A helical target offers no obvious pocket to fill, so a binder has to match a long, narrow surface on which greasy side chains alternate with charged and polar ones. Here that surface belongs to a methyl-accepting chemotaxis protein, possibly just one domain of it, and the binder is an 89-residue minibinder with two helices.

Target sequence: MKLSNLLLFAGAAAGSYFVIKNRQAITEELMDTSDRVEAMKEDLDVIQNSLQIIDQQKALIKEYQKDLTYKFKVLEKDFQTRMAVLQEEKQG

Starting binder: SAREALAAAIKKTYKEIGDTMATMMALMGQEDELQAEVKKQPAGTKKGKKEKLRLQAQIMEILGEMQPVLAKMAVLIDRMEAQQILLNQ

Backbone model:
């Protein structure tokens, strides 16, 4: 399953060409990283591993949020257009 | 009318997405502040290493709180898309 399920723009059209990531795979990777972090113990190696894990998780979260935001912006534009049409129909 | 009721439902979903995005932005801000604090800790001292570990644990907790927020946003966005498909019929 792809992240593009969030960004499949049924009414938007053009934005869907740039959907790149699978939401489910990203979510699973986030959960796996979180589990590994909970197992970590205090010592010097843990600091370096924690930083790398945090960086990986942050990058995945940012990518996921970007994809969700893009799909939302397209849906927002379609809705604004549809509301304008409904307004004209009430006045006509 | 059915179309006006559907448009109202979409507006409600739109607002819920906005509120959820605001929550996500707040969590991202908290993480940014903790990351900046990590960078202030002295390298090579035992106190600095302990404080980095403490801060990193807090960062990981914040990242974990982001997961359900993102899941909620995804559900709401899918709901809005489905509602708009119905409206366009």
């Amino acid at each position: 399953m792809k992240l593009s399920n969030l960004l499949l723009f049924a009414g938007a059209a053009a934005g869907s060409y740039f959907v790149i990531k699978n939401r489910q795979a990203i979510t699973e990777e986030l959960m796996d990283t979180s589990d590994r972090v909970e197992a970590m113990k205090e010592d010097l190696d843990v600091i370096q591993n924690s930083l790398q894990i945090i960086d990986q998780q942050k990058a995945l979260i940012k990518e996921y949020q970007k994809d969700l935001t893009y799909k939302f912006k397209v849906l927002e534009k379609d809705f604004q257009t549809r509301m304008a049409v409904l307004q004209e129909e009430k006045q006509g | 009318s059915a179309r006006e009721a559907l448009a109202a439902a979409i507006k409600k979903t739109y607002k819920e997405i906005g509120d959820t995005m605001a929550t996500m932005m707040a969590l991202m801000g908290q993480e940014d502040e903790l990351q900046a604090e990590v960078k202030k800790q002295p390298a090579g001292t035992k106190k600095g290493k302990k404080e980095k570990l403490r801060l990193q644990a807090q960062i990981m907790e914040i990242l974990g709180e982001m997961q359900p927020v993102l899941a909620k946003m995804a559900v709401l966005i899918d709901r809005m898309e489905a509602q708009q498909i119905l409206l366009n019929q």

Every structure and every effect on binding described here is a computed estimate, presumably reasonable but never measured.

At the start, binder helix 2 runs along the target from around L44 to R82. Helix 1 meets the target's F72 and F79 and forms salt bridges with its K58 and K90. Each variant makes one edit to the working design, meaning the best binder so far, and is compared with it.

The first edit, M25D, replaces a helix 1 methionine that has no lasting contact with the target. The variant ranks higher and becomes the working design. The aspartate makes no lasting contact either, so the contacts do not explain the gain.

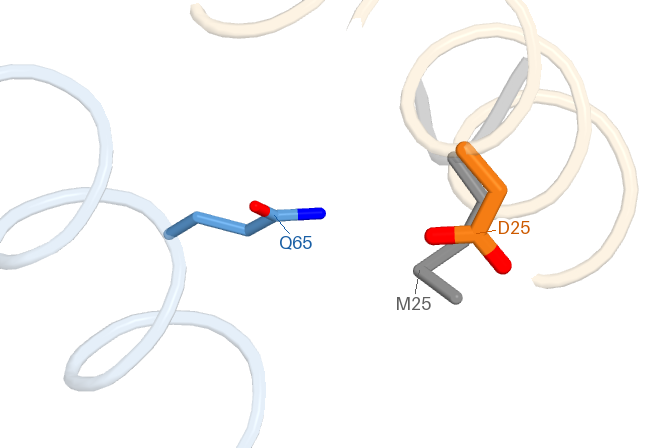
M25D is shown with target Q65, with the old side chain in gray, the new one in orange and the target in blue. Only one of the repeated predictions is pictured each time, with dashes for its possible hydrogen bonds; only those that persist from model to model count as bonds in the text.

L70M changes a leucine in the middle of helix 2 that rests against target I61, Y64 and Q65. The edit is expected to hurt, and L70 stays. Methionine still reaches Y64 and Q65 but loses I61, which suggests that branched leucine fills this spot better than a flexible, unbranched chain.

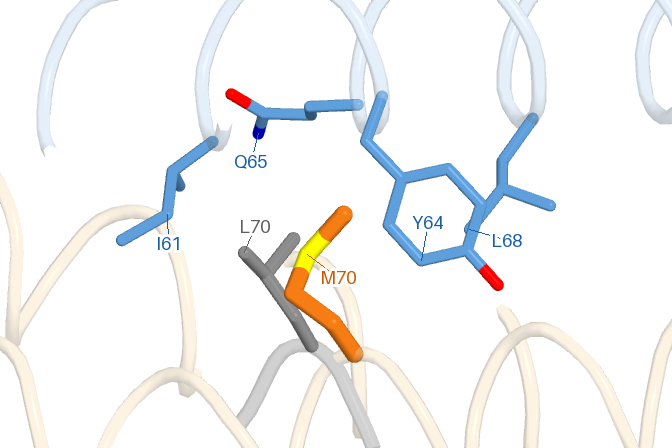
L70M is shown with target I61, Y64, Q65 and L68.

On helix 1, I17Q puts an amide in place of an isoleucine lying against the ring of target F72. This variant ranks far lower and is dropped. The binder can no longer be placed reliably, so its new contacts are unknown. A likely cause is that a polar group beside the ring must shed water without finding a hydrogen-bond partner.

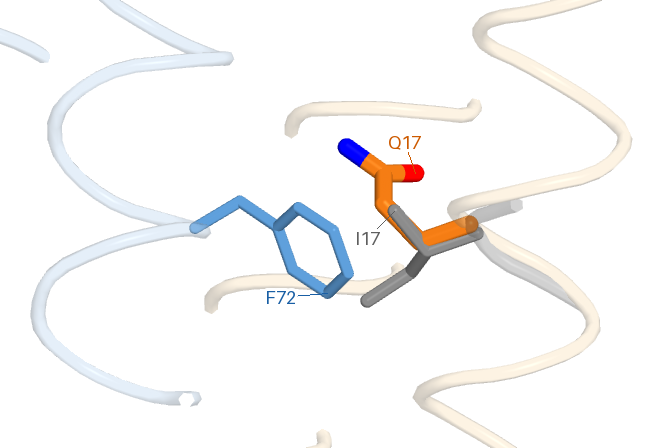
I17Q is laid onto the earlier design's pose, with target F72.

M60E introduces a negative charge on helix 2, where methionine touches target S50 and I54. It is predicted to be very harmful, so M60 is kept. The resulting pose is too uncertain to interpret, but a carboxylate is presumably a poor cover for the hydrocarbon of target I54.

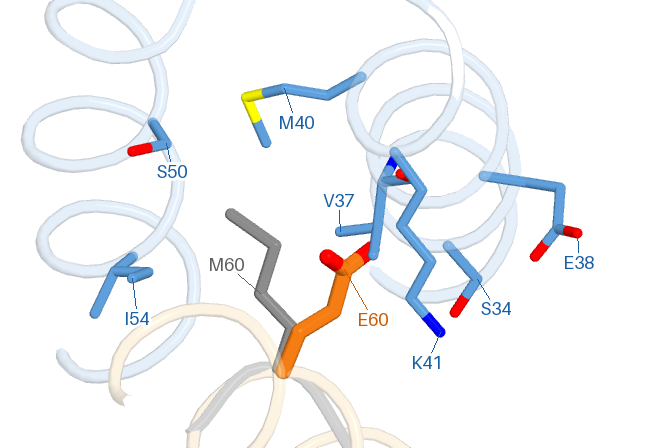
M60E is laid onto the earlier design's pose, with target residues including S50 and I54.

L63F offers an aromatic ring to target I54 and I61, the partners of this helix 2 leucine. The ranking hardly moves, and the working design keeps leucine. Phenylalanine retains both partners and also reaches target Q57 and K58. There seems to be room for a larger hydrophobic group, but touching more residues does not in itself improve a design.

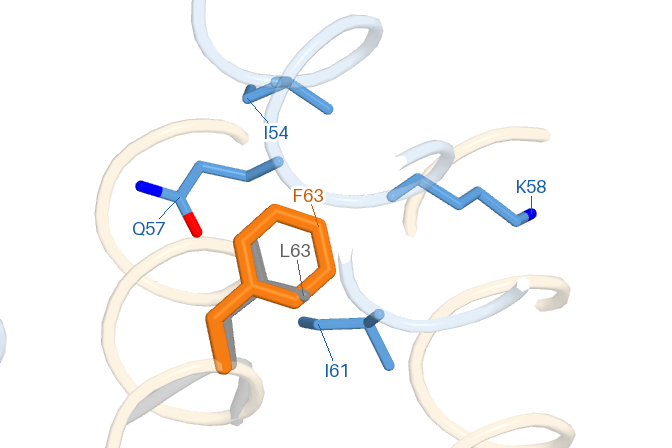
L63F appears with target I54, Q57, K58 and I61, the old binder laid onto the new pose.

Near the end of helix 2, Q84 leans on target L75 and F79 and hydrogen-bonds to the backbone of L75. With Q84D, the design ranks lower, and the edit is discarded. The pose shifts: the aspartate forms a salt bridge with target R82 but sits close to target D78, while binder L70 picks up target L68. Repulsion between the acids may outweigh the new bridge, a reminder to check all the neighbors of an added charge.

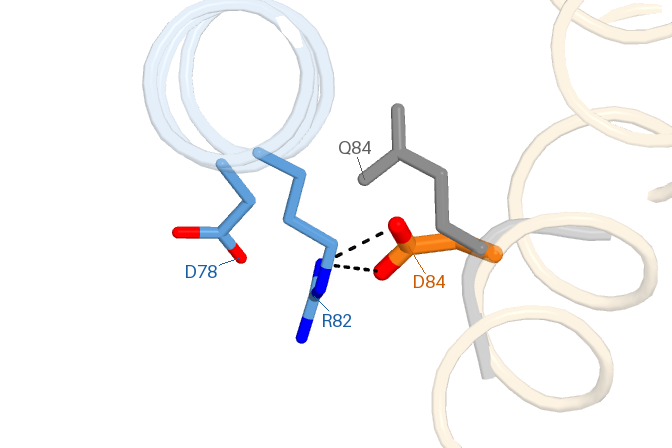
Q84D appears with target D78 and R82, the old binder laid onto the new pose.

K49I edits the other end of helix 2, where the lysine has no stable target partner in the working design. The edit is predicted to be helpful and is carried forward alongside M25D. Isoleucine settles against target M40, D43, L44 and I47. Nearby, binder K52 and Q56 gain contact with target I47, and binder L53 with target D43. A compact nonpolar side chain probably suits this largely greasy patch better than a mobile lysine and helps seat the adjoining turns.

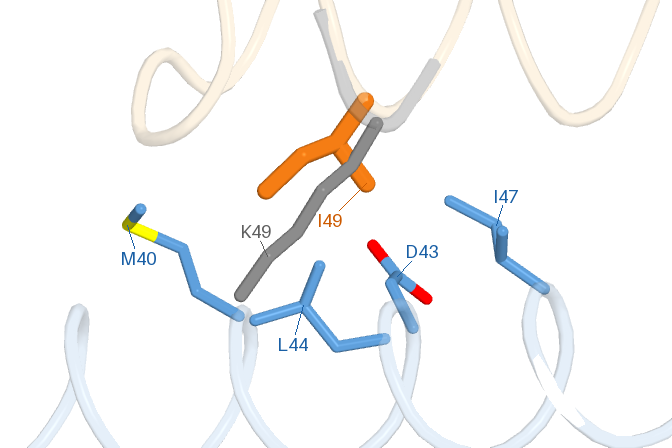
K49I appears with target M40, D43, L44 and I47, the old binder laid onto the new pose.

At the binder's C-terminal tip, N88Y replaces an asparagine that hydrogen-bonds to target R82. The variant ranks about level with the working design and is not adopted. Tyrosine lies against target D78 and R82 and hydrogen-bonds to the former. Binder K50 and M60 gain contacts with the target's N-terminal region, while binder L87 and R3 part from R82. These rearrangements apparently bring no net benefit.

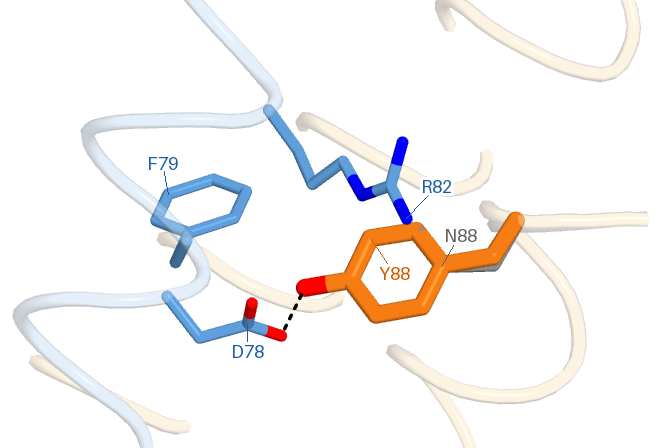
N88Y appears with target D78, F79 and R82, the old binder laid onto the new pose.

N88Q lengthens the same side chain by one carbon, keeping the amide that bonds to target R82. This is predicted to be harmless but no help, so N88 stays. Glutamine touches R82 without the hydrogen bond, which suggests that the bond is worth little, as is common where water can compete.

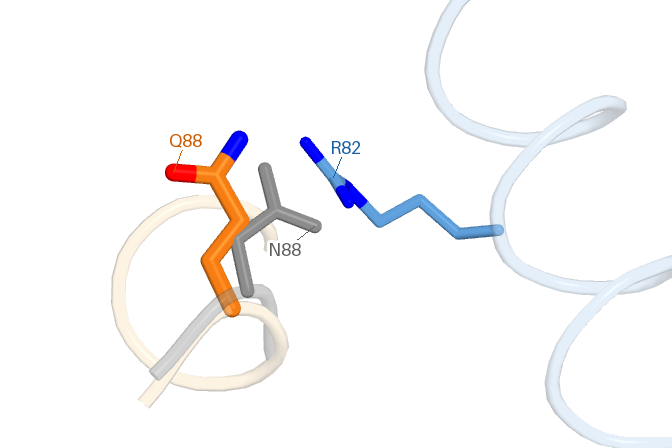
N88Q appears with target R82, the old binder laid onto the new pose.

I17D places a short, acidic side chain where isoleucine meets target F72. The edit is expected to hurt badly and is rejected. The binder takes up a different pose, in which the aspartate hydrogen-bonds to target Q57, well away from F72. Together with I17Q, this implies that the original arrangement depends on a nonpolar residue here.

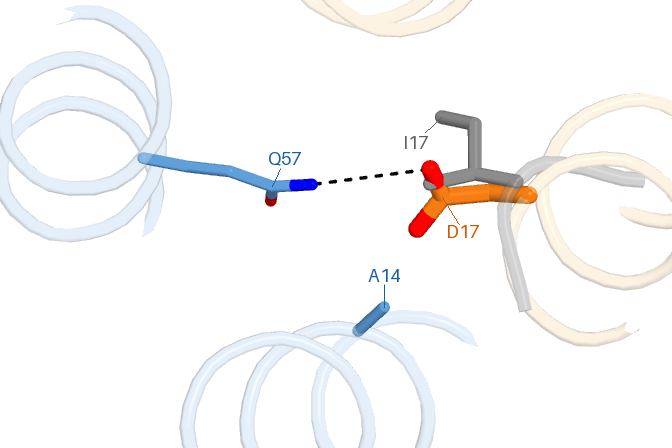
I17D appears with target A14 and Q57, the old binder laid onto the new pose.

Q84S shortens the residue that touches target L75 and F79 and bonds to the L75 backbone. The rank is essentially unchanged, and Q84 remains. Serine only grazes target L75 and D78, so the glutamine's contacts look dispensable. The trouble with Q84D therefore more likely comes from its charge than from its shorter reach.

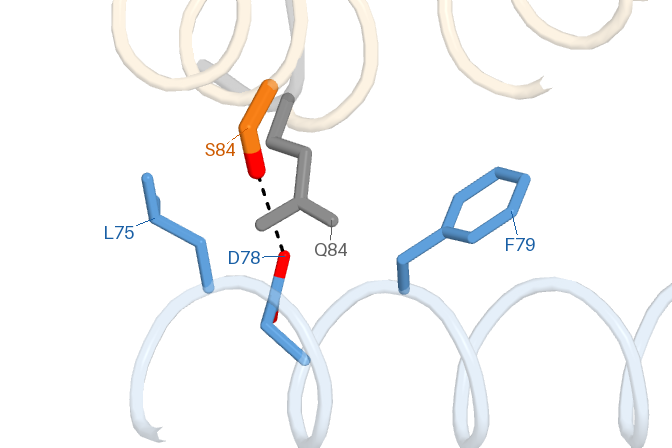
Q84S is shown with target L75, D78 and F79.

I59V trims one carbon from a helix 2 isoleucine that sits against target I54. The edit is expected neither to help nor to hurt, and it is left out. Valine touches the same residue, probably because it preserves the branched, nonpolar shape.

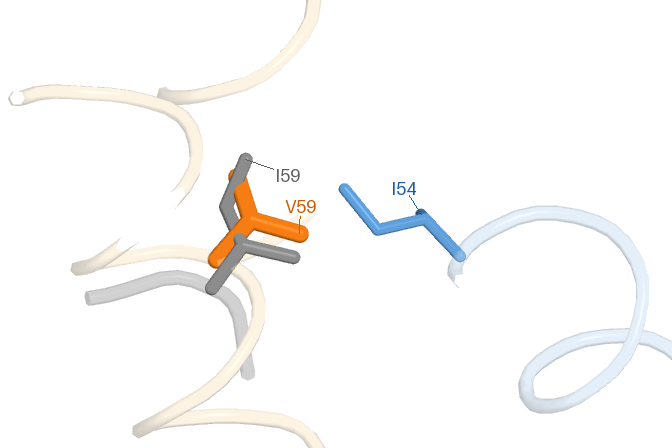
I59V is shown with target I54.

Further along helix 2, I77K puts lysine in place of an isoleucine nestled among target L68, K71 and F72. The variant ranks much lower, so I77 is retained. The pose shifts, leaving lysine against target Y64 and L68. Helix 1 finds some new contacts, but its K11 leaves target F79 and its Y14 loses a hydrogen bond to target E76. A positive charge is probably hard to accommodate among hydrophobic groups and next to the target's own lysine.

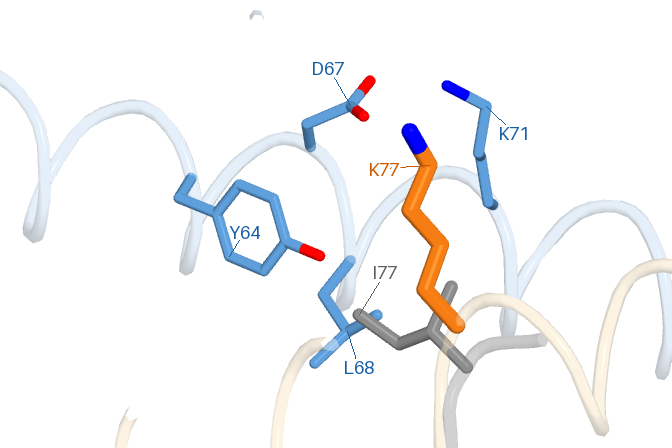
I77K appears with target Y64, D67, L68 and K71, the old binder laid onto the new pose.

Near the start of helix 1, E4I exchanges a glutamate paired with target K90 for a hydrophobic residue. It is predicted to be harmless, though with no gain E4 stays. Isoleucine finds no regular partner, and binder R3 loses touch with target L86. The salt bridge at this edge seems to contribute little.

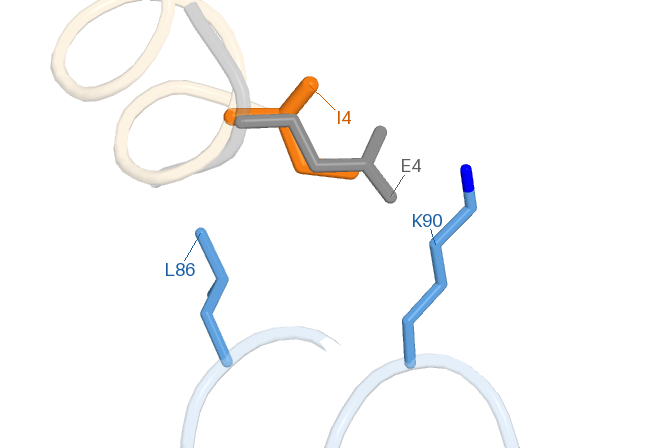
E4I appears with target L86 and K90, the old binder laid onto the new pose.

I17M swaps the isoleucine beside target F72 for a longer, unbranched side chain. The variant ranks about the same, leaving the working design as it is. Methionine keeps the contact with F72. Binder Y14 trades its hydrogen bond with the target E76 side chain for bonds to the target backbone, and binder D78 loses its salt bridge with target K71. Set beside glutamine and aspartate, methionine suggests that nonpolar character matters more here than exact shape.

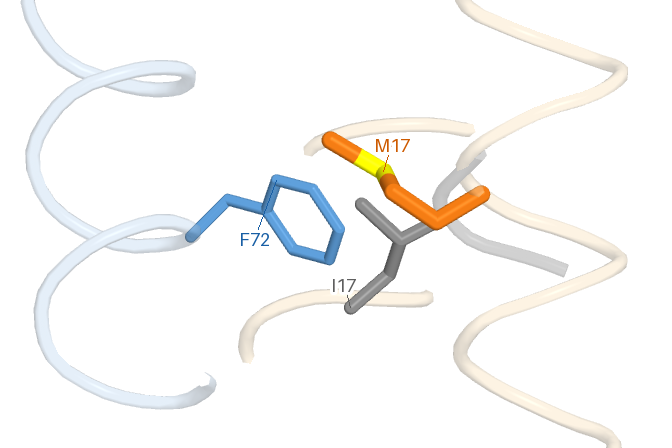
I17M is shown with target F72.

N88D turns the amide that hydrogen-bonds to target R82 into an acid of similar size. No real change in rank follows, and the edit is not kept. Aspartate forms a salt bridge with R82, while binder R3 moves away from target R82 and L86. As with tyrosine and glutamine, the position seems too peripheral for its chemistry to matter much.

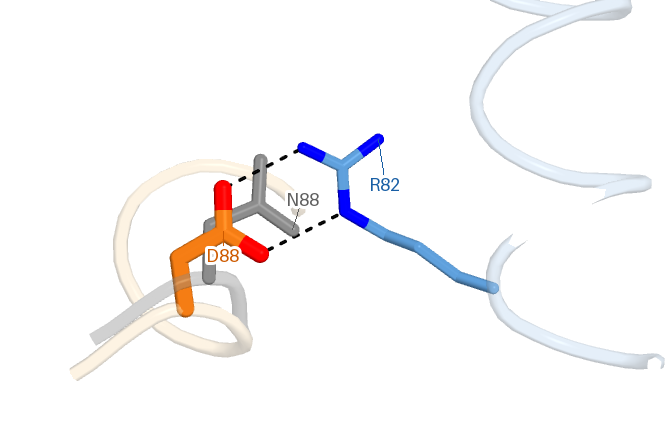
N88D appears with target R82, the old binder laid onto the new pose.

M21L alters another helix 1 residue in contact with target F72. The edit is predicted to be neutral, so M21 remains. Leucine also meets the ring, while binder M24 gains target Q65 and binder R3 loses target L86. Either hydrophobic side chain appears adequate for covering F72.

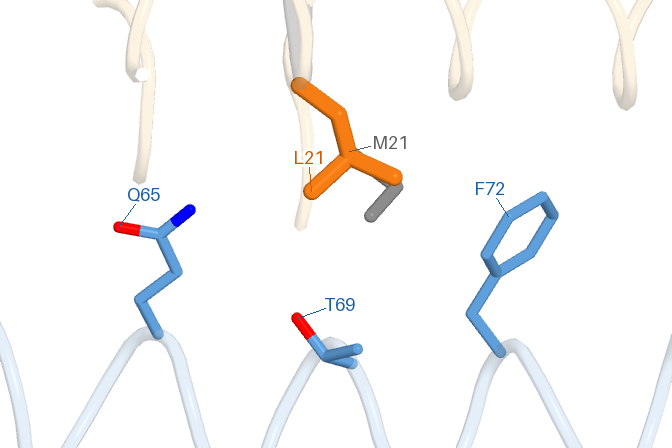
M21L appears with target Q65, T69 and F72, the old binder laid onto the new pose.

E81Y replaces a helix 2 glutamate that forms a salt bridge with target K71 and touches target L75. This variant ranks on a par with the working design and is set aside. Tyrosine keeps L75, but target K71 loses its contacts with this position and with binder I77 and D78. Binder A57 and M60 gain contacts with target Y17 and S16, respectively. Either the bridges to K71 are minor or the distant gains offset their loss.

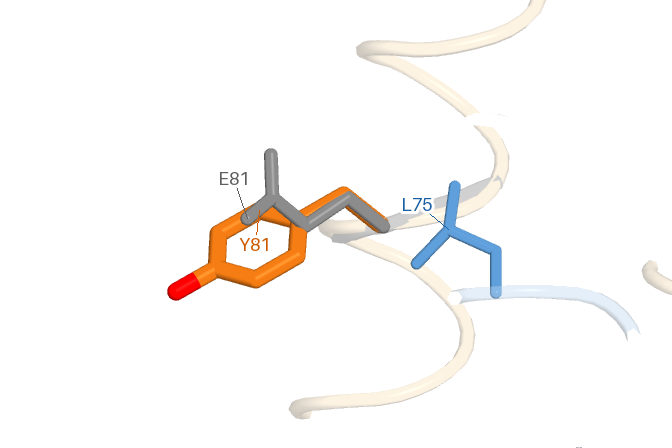
E81Y appears with target L75, the old binder laid onto the new pose.

The best design overall carries M25D and K49I. It ranks far higher than the starting binder, and its interface is predicted with confidence.

Final binder: SAREALAAAIKKTYKEIGDTMATMDALMGQEDELQAEVKKQPAGTKKGIKEKLRLQAQIMEILGEMQPVLAKMAVLIDRMEAQQILLNQ

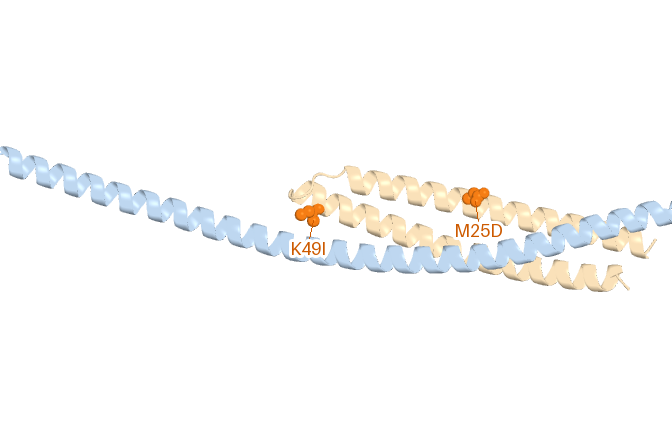
The final complex is shown with the target in pale blue, the binder in pale orange and the side chains changed by M25D and K49I as orange spheres.

Against this target, the predictions favor a long hydrophobic seam. Its clearest supports are binder position 17 against target F72, position 60 against target S50 and I54, and position 77 among target L68, K71 and F72. Isoleucine or methionine serves at 17, methionine at 60 and isoleucine at 77. Leucine is preferred to methionine at binder position 70, and isoleucine at 49 extends the seam onto target M40, L44 and I47. Aspartate is favored over methionine at binder position 25, for no evident reason.

Binder positions 21, 59 and 63 accept the hydrophobic alternatives tried, while 4, 81 and 88 can change their polar interactions with little predicted effect on binding. Position 84 takes glutamine or serine. What the predictions advise against is a polar or charged side chain at 17, a charge like those tried at 60 and 77, and an acid at 84 beside the target's D78.